# Designing a nanobody against Syntaxin-22-like

Target, Syntaxin-22-like from Petrosaviidae: MSFQDLQSGGGGGGGGGGGGRRDPSQELASGIFRITTAVNTFQRLVNTIGTPKDTPDLRERLHKTRQHIGQLVKDTSAKLKQESENNQNTKVSVSKKIADAKLLKDFEAILKEFQKAQRLAAERETAYAPLENKE

Starting nanobody, numbered sequentially along the chain: EVQLVESGGGLVQAGGSLRLSCAASGSISFIFEMGWYRQAPGKQRVVVASIIGGSFTDYSNSVKGRFTISRDNAKNTVYLQMNSLKPEDTAVYYCWLRAGLRLSYWGQGTQVTVSS

Here is the predicted structure of the unmutated complex.
Amino acid sequence: MSFQDLQSGGGGGGGGGGGGRRDPSQELASGIFRITTAVNTFQRLVNTIGTPKDTPDLRERLHKTRQHIGQLVKDTSAKLKQESENNQNTKVSVSKKIADAKLLKDFEAILKEFQKAQRLAAERETAYAPLENKE
Amino acid sequence: EVQLVESGGGLVQAGGSLRLSCAASGSISFIFEMGWYRQAPGKQRVVVASIIGGSFTDYSNSVKGRFTISRDNAKNTVYLQMNSLKPEDTAVYYCWLRAGLRLSYWGQGTQVTVSS
Repeated sequence: MSFQDLQSGGGGGGGGGGGGRRDPSQELASGIFRITTAVNTFQRLVNTIGTPKDTPDLRERLHKTRQHIGQLVKDTSAKLKQESENNQNTKVSVSKKIADAKLLKDFEAILKEFQKAQRLAAERETAYAPLENKE
Repeated sequence: EVQLVESGGGLVQAGGSLRLSCAASGSISFIFEMGWYRQAPGKQRVVVASIIGGSFTDYSNSVKGRFTISRDNAKNTVYLQMNSLKPEDTAVYYCWLRAGLRLSYWGQGTQVTVSS
């Protein structure tokens, strides 16, 4: 995947109910939820490094989870970039602007947590070798 | 009101390097994402690189491995280190930032010209 805009290639933004105009706040909230869930999983895997359950299989799950989070972040960011091409929309209510700002702060916060977890993972991966399953 | 001021553009021979910088000033309480777009003559403006927070970067395929984006959050400044420049990198480079879901700003642009 070369350009992040390619991640929205399957985008069927048209149509009825929720999909027609596509609410950027709902897309962002959904993306943050998925990222948060994956980051929580990643943190648990990181905390398992250096314990008796630290096996090559665990290290593979850690790597796959890291890649998954990366993709979720790219997908969410690509949708935000598409919305910026539509110009600044100052017609939203004050309460909507406040809610949107909180969503972006939540997004940044979970990315900082992920960054912290990645640093801890690198430290623990350096400090410990995985325990092999015995034959 | 937010202003973006680009610097570092210029003329360079193919294979050379340039470092662009862009400082954001004004009433800024929160910057979610910063990045660089470019527009070659007769072409549409396209994204080159972007960074969320201090660490989540994304690059167009045409610049991966040659360009590096970084950000100094304390100075509200974004940088683009451009190495191994090619004539096809010739364009006006625009800084941009996102300060809200529907709130973004653009710089005036800086010319980069790569001669063969």

All structures and binding outcomes here are predicted rather than measured.

## Candidate 1: F56L

The nanobody's F56, in CDR2, rests against the target's V73, L111 and F114. What happens with leucine there?

Result: Computed binding goes down, and the starting design remains the parent sequence. L56 keeps V73 and L111 but loses F114, suggesting that this hydrophobic patch needs a larger side chain.

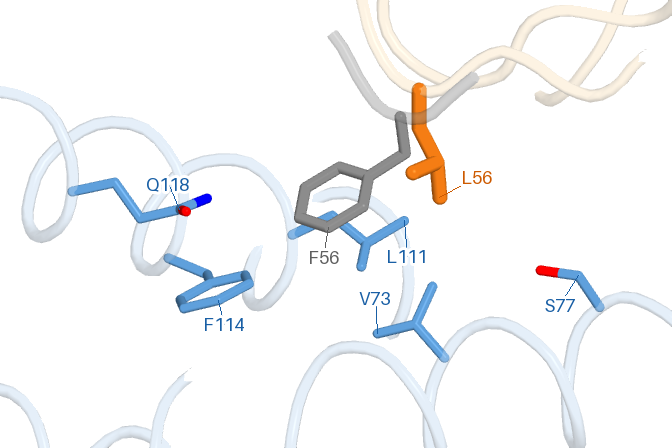
F56L near the target's V73, L111 and F114, with the old side chain gray, the new one orange and target residues blue. Only one of the repeated predictions is pictured each time, with dashes for its possible hydrogen bonds; the discussion ignores those that don't recur across predictions.

## Candidate 2: R102G

In CDR3, R102 forms salt bridges with the target's D23 and D100, touches P24 and V92, hydrogen-bonds backbone to backbone with N89, and lies near the like-charged K96. How does glycine compare?

Result: It comes out far behind in the prediction, with no reliable placement on the target. The lost salt bridges probably matter much more than any relief of repulsion from K96.

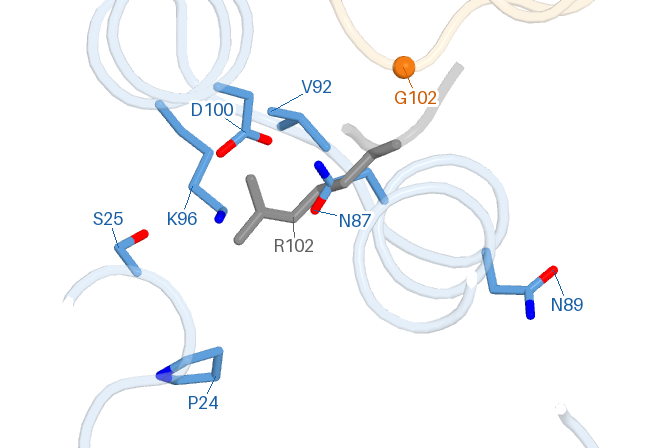
R102G with the target's P24, N89, V92, K96 and D100.

## Candidate 3: F56H

What if histidine replaces the F56 ring that meets the target's V73, L111 and F114?

Result: Computed binding drops sharply, and the binding pose becomes uncertain. Histidine is aromatic but smaller and more polar, so it likely suits this greasy surface poorly.

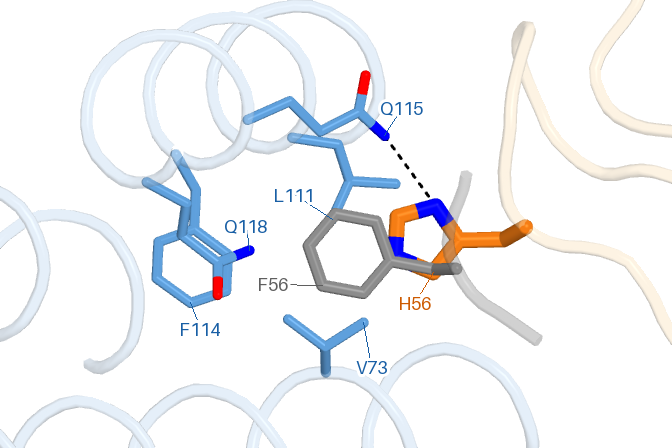
F56H with the target's V73, L111 and F114.

## Candidate 4: I52Y

I52 in CDR2 touches the target's L111. What does tyrosine do in its place?

Result: The prediction is about level, and the parent sequence stays. The nanobody shifts, Y52 meets the target's V73 and K74, and the nanobody's F32 picks up L111. Its W96 loses the target's K81, so gains and losses may cancel.

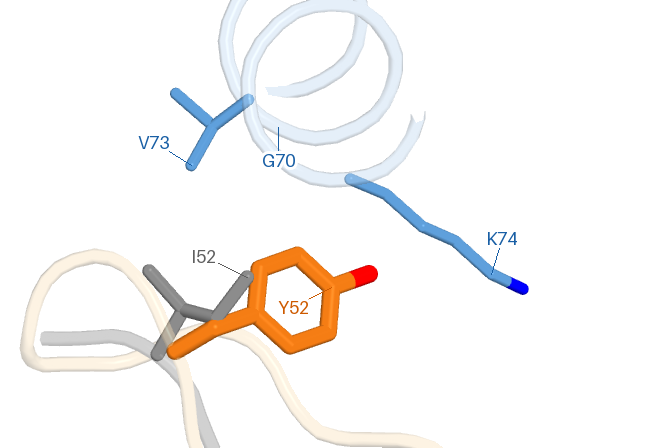
I52Y with the target's G70, V73 and K74, the old binder laid onto the new pose.

## Candidate 5: G100M

The nanobody's G100, in CDR3, only grazes the target's L104. How does methionine fare?

Result: This candidate is expected to be a weaker binder, and it has no dependable pose. The loop may need glycine's flexibility or small size, though the contacts do not settle this.

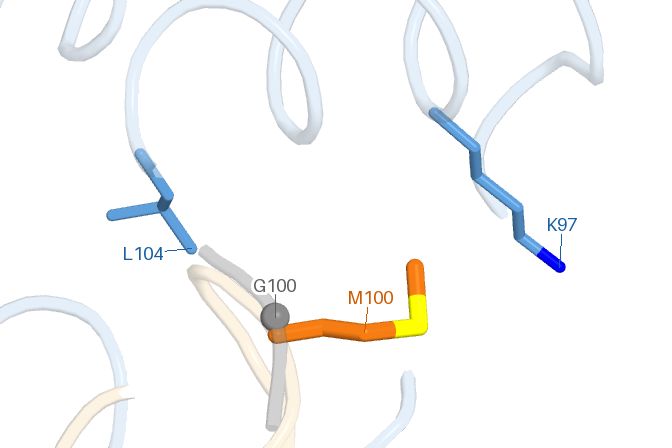
G100M with the target's K97 and L104.

## Candidate 6: Y105R

Y105 in CDR3 makes only faint contact with the target's Q88. What follows from a change to arginine?

Result: Computed binding falls. R105 finds no lasting partner, and the nanobody's V47 loses the target's F3. So little direct contact is involved that the cause is unclear.

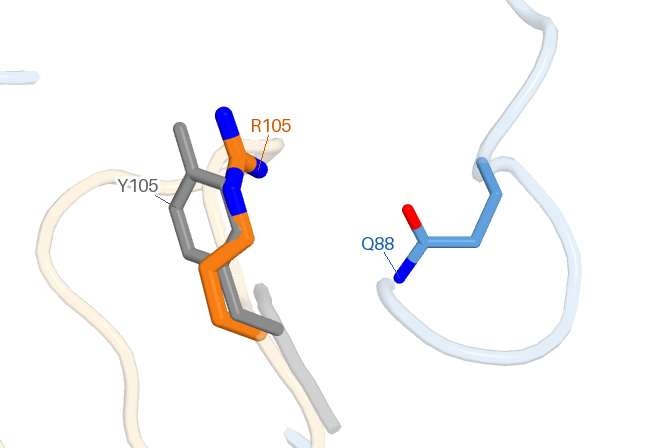
Y105R with the target's Q88.

## Candidate 7: G100T

What happens when threonine replaces the nanobody's G100, at the edge of the target's L104?

Result: It comes out behind in the prediction, with an uncertain pose. Even a modest side chain seems to crowd or constrain this part of the loop.

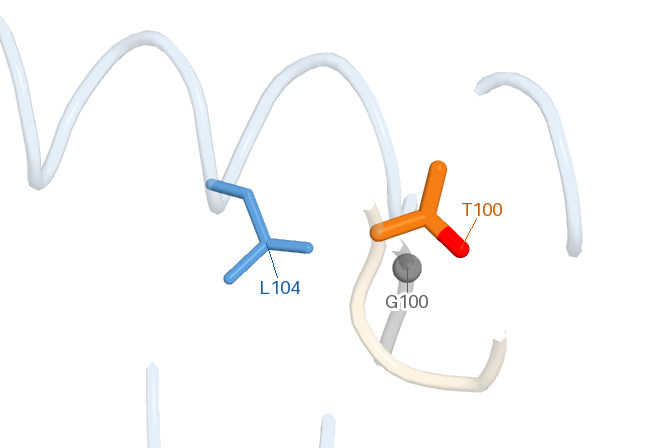
G100T with the target's L104.

## Candidate 8: R102I

R102 pairs with the target's D23 and D100 and lies against P24 and V92. How does isoleucine compare?

Result: A much weaker binder is expected, and no clear pose emerges. With glycine and isoleucine both far behind, the position probably depends on arginine's charge and reach.

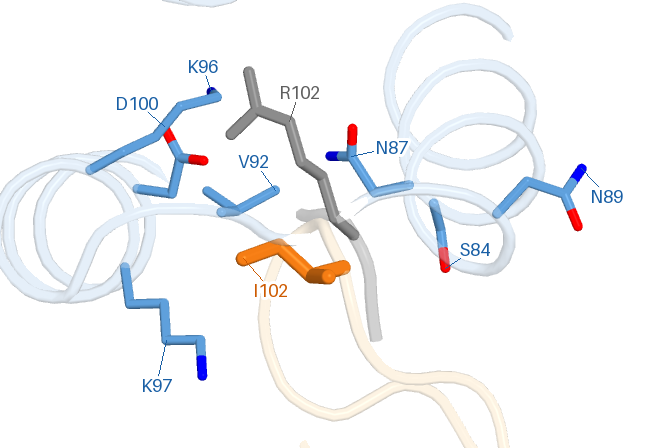
R102I with the target's N89, V92, K96 and D100.

## Candidate 9: L101I

L101 in CDR3 sits against the target's P24, S25 and D100. What does its isomer, isoleucine, do?

Result: Computed binding goes up, and this becomes the parent sequence. The pose shifts, and I101 keeps those partners while adding the target's L28, L80 and L104. Branching closer to the backbone may seat it better among these leucines. In the framework, Y37 gains the target's E85 and V47 trades F3 for K81, while W96 in CDR3 loses K81.

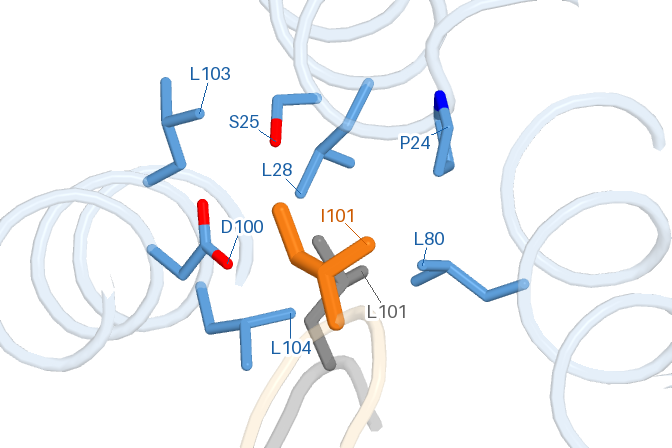
L101I with the target's P24, S25, L28, L80, D100 and L104.

## Candidate 10: F56W

In the parent sequence, which now carries L101I, F56 touches only the target's L111. What happens with tryptophan?

Result: It comes out ahead in the prediction, making L101I/F56W the parent sequence. W56 spans the target's V73, L111, F114 and Q115, and the nanobody's W96 gains a hydrogen bond to the target's S84. Taken with leucine and histidine, this suggests that the patch rewards a broad, mostly nonpolar ring.

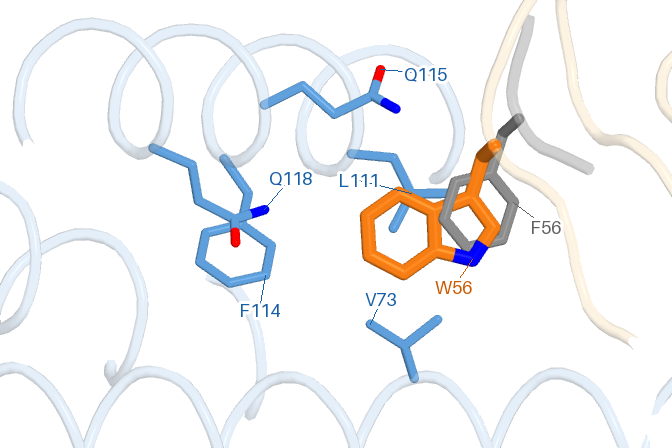
F56W with the target's V73, L111, F114 and Q115.

## Candidate 11: R98W

R98 in CDR3 hydrogen-bonds to the target's S84 and the backbone of L80, and lies along L80 and L104. How does tryptophan fare here?

Result: Computed binding goes down, so R98 stays. W98 touches L80, K81, S84 and L104 and still bonds to S84, but the backbone bond is gone. That loss may matter, as may a pose shift that pulls the nanobody's F30 off the target's L104 and K105.

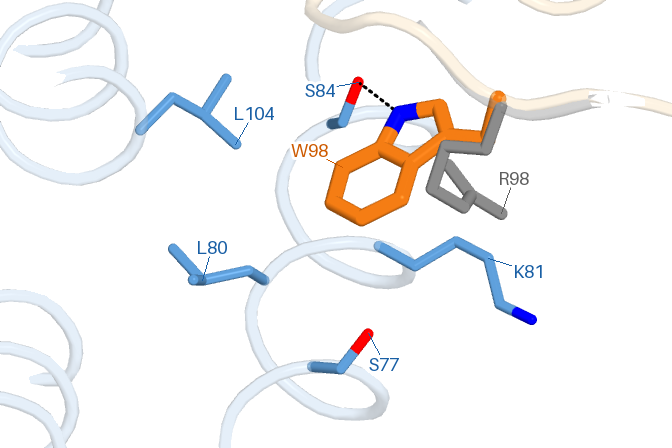
R98W with the target's L80, K81, S84 and L104, the old binder laid onto the new pose.

## Candidate 12: G53D

G53 in CDR2 just brushes the target's E108. What does aspartate do there?

Result: The candidate is expected to be a weaker binder and is set aside. D53 forms a salt bridge with the target's K112 but also presses against E108, and that repulsion plausibly outweighs the gain.

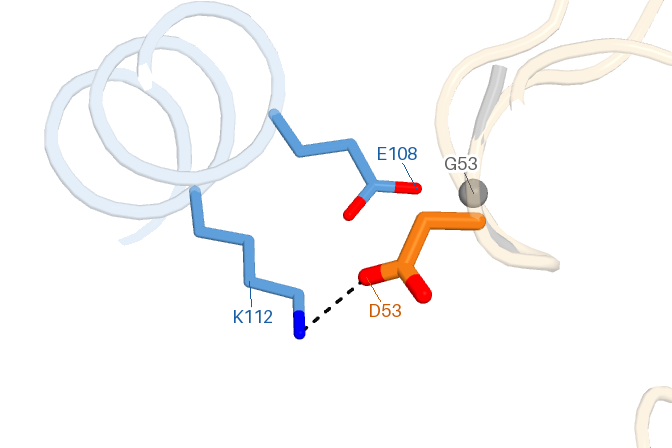
G53D with the target's E108 and K112.

## Candidate 13: S50H

S50 in CDR2 hydrogen-bonds to the target's K81. What if it becomes histidine?

Result: The change comes out far behind in the prediction. H50 still bonds to K81 and leans on it, but the nanobody's V47 loses that lysine and its W96 loses the target's S84. The ring probably crowds its neighbours.

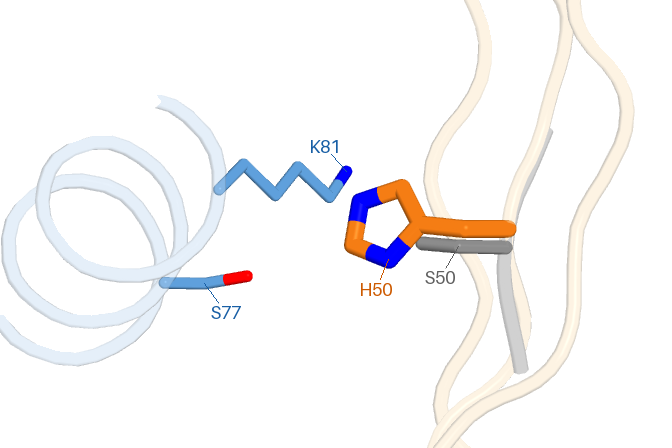
S50H with the target's S77 and K81.

## Candidate 14: R98F

How does phenylalanine compare with R98, which touches the target's L80 and L104 and hydrogen-bonds to S84 and the L80 backbone?

Result: Computed binding goes down steeply. F98 touches L80, S84 and L104 without either hydrogen bond, and the pose shifts, parting the nanobody's Y37, V47 and S50 from their partners. Tryptophan keeps the S84 bond and falls less far, which suggests that hydrogen bonding matters here.

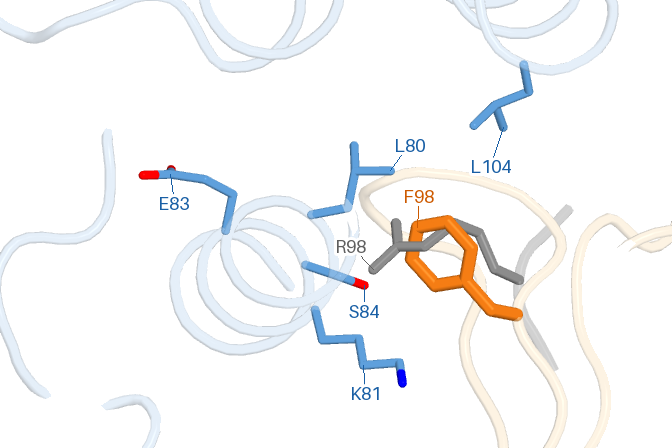
R98F with the target's L80, K81, S84 and L104.

## Candidate 15: G100P

The nanobody's G100 lies in glancing contact with the target's L104. What is the effect of proline?

Result: A far weaker binder is predicted, without a trustworthy pose. Methionine, threonine and especially rigid proline all trail glycine, consistent with a backbone shape that glycine adopts most easily.

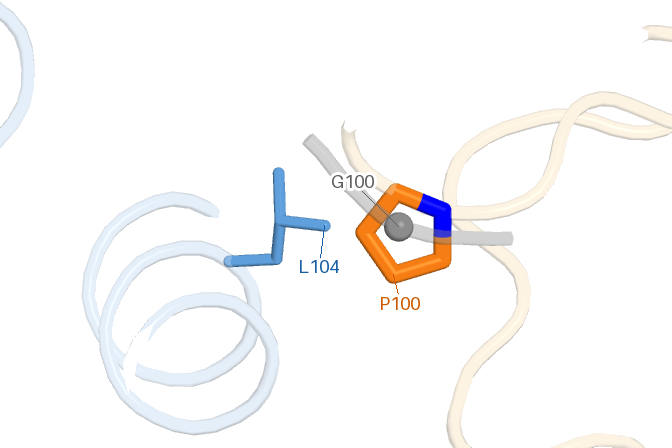
G100P with the target's L104.

## Candidate 16: I101N

I101 nestles among the target's P24, S25, L28, L80, D100, L103 and L104. How does asparagine fare?

Result: Computed binding falls a long way, and the nanobody cannot be placed with confidence. Asparagine is similar in size, but burying its polar amide among leucines is probably costly.

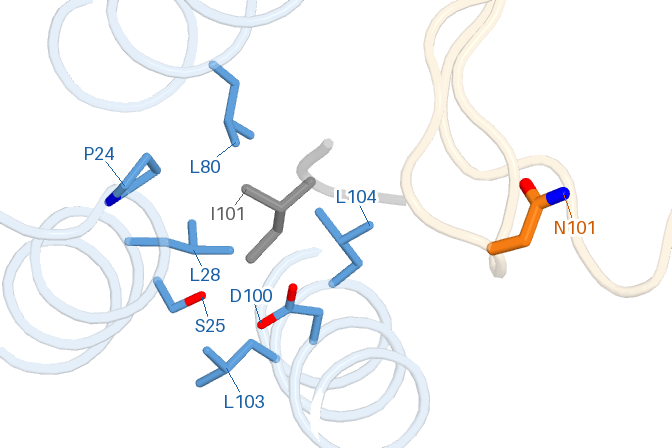
I101N with the target's P24, L28, L80, L103 and L104, the variant laid onto the earlier design's pose.

## Candidate 17: S104G

The backbone of the nanobody's S104, in CDR3, hydrogen-bonds to the target's N89. What happens with glycine?

Result: It comes out behind in the prediction. G104 only skims the target's S84, N87 and N89, and the nanobody's W96 loses its bond to S84. Extra flexibility may loosen this end of the loop.

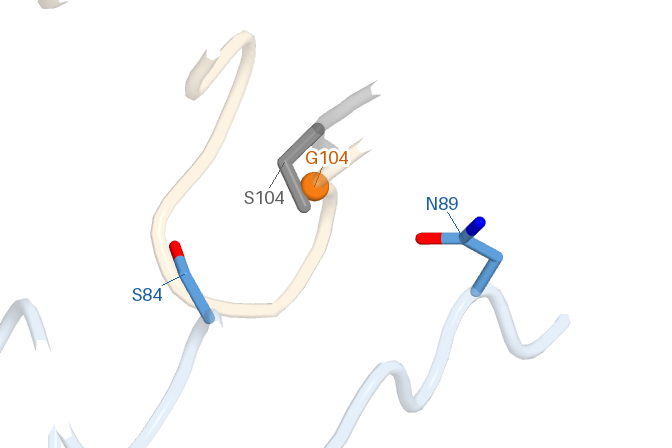
S104G with the target's S84 and N89.

## Candidate 18: W96D

W96 in CDR3 rests on the target's S84 and hydrogen-bonds to it. What does aspartate do instead?

Result: This is expected to be a much weaker binder, and the parent sequence stands. D96 forms a salt bridge with the target's K81 but leaves S84. The nanobody's F32 also loses the target's E108, and its S104 loses the bond to N89, suggesting that tryptophan's bulk supports the surrounding loops.

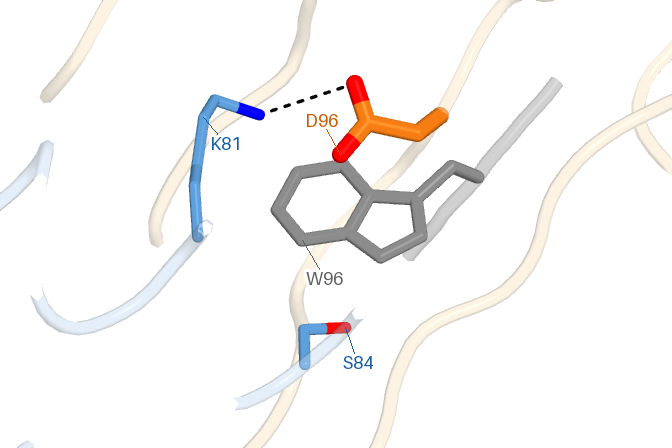
W96D with the target's K81 and S84.

## The final design

The best design carries L101I/F56W. It comes out far ahead of the start in the prediction, with moderate confidence in the modelled interface.

Final sequence: EVQLVESGGGLVQAGGSLRLSCAASGSISFIFEMGWYRQAPGKQRVVVASIIGGSWTDYSNSVKGRFTISRDNAKNTVYLQMNSLKPEDTAVYYCWLRAGIRLSYWGQGTQVTVSS

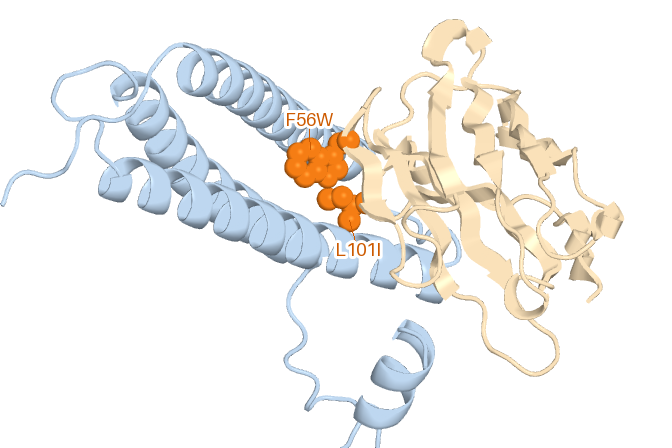
The final complex, with the target pale blue, the nanobody pale orange and the changed side chains as orange spheres.

## What does this target want from a binder?

The predictions favor close hydrophobic fit at two sites: isoleucine at nanobody position 101, among the target's L28, L80, L103 and L104, and tryptophan at 56, across V73, L111 and F114. Between them, the nanobody's F30 and F32 cover the helix around the target's L104, though neither is varied here.

They also favor keeping the polar anchors. The nanobody's R102 pairs with the target's D23 and D100, and its R98 bonds to S84 and the L80 backbone. Its W96 also meets S84, while the small S50 joins E33 in holding the target's K81. Glycine is preferred at nanobody position 100, and serine over glycine at 104.

The predictions disfavor small or polar side chains at the hydrophobic sites, aromatic replacements for R98, bulk at position 50 and an acid beside the target's E108. A new salt bridge is no guarantee: G53D and W96D each make one, and both are expected to bind more weakly.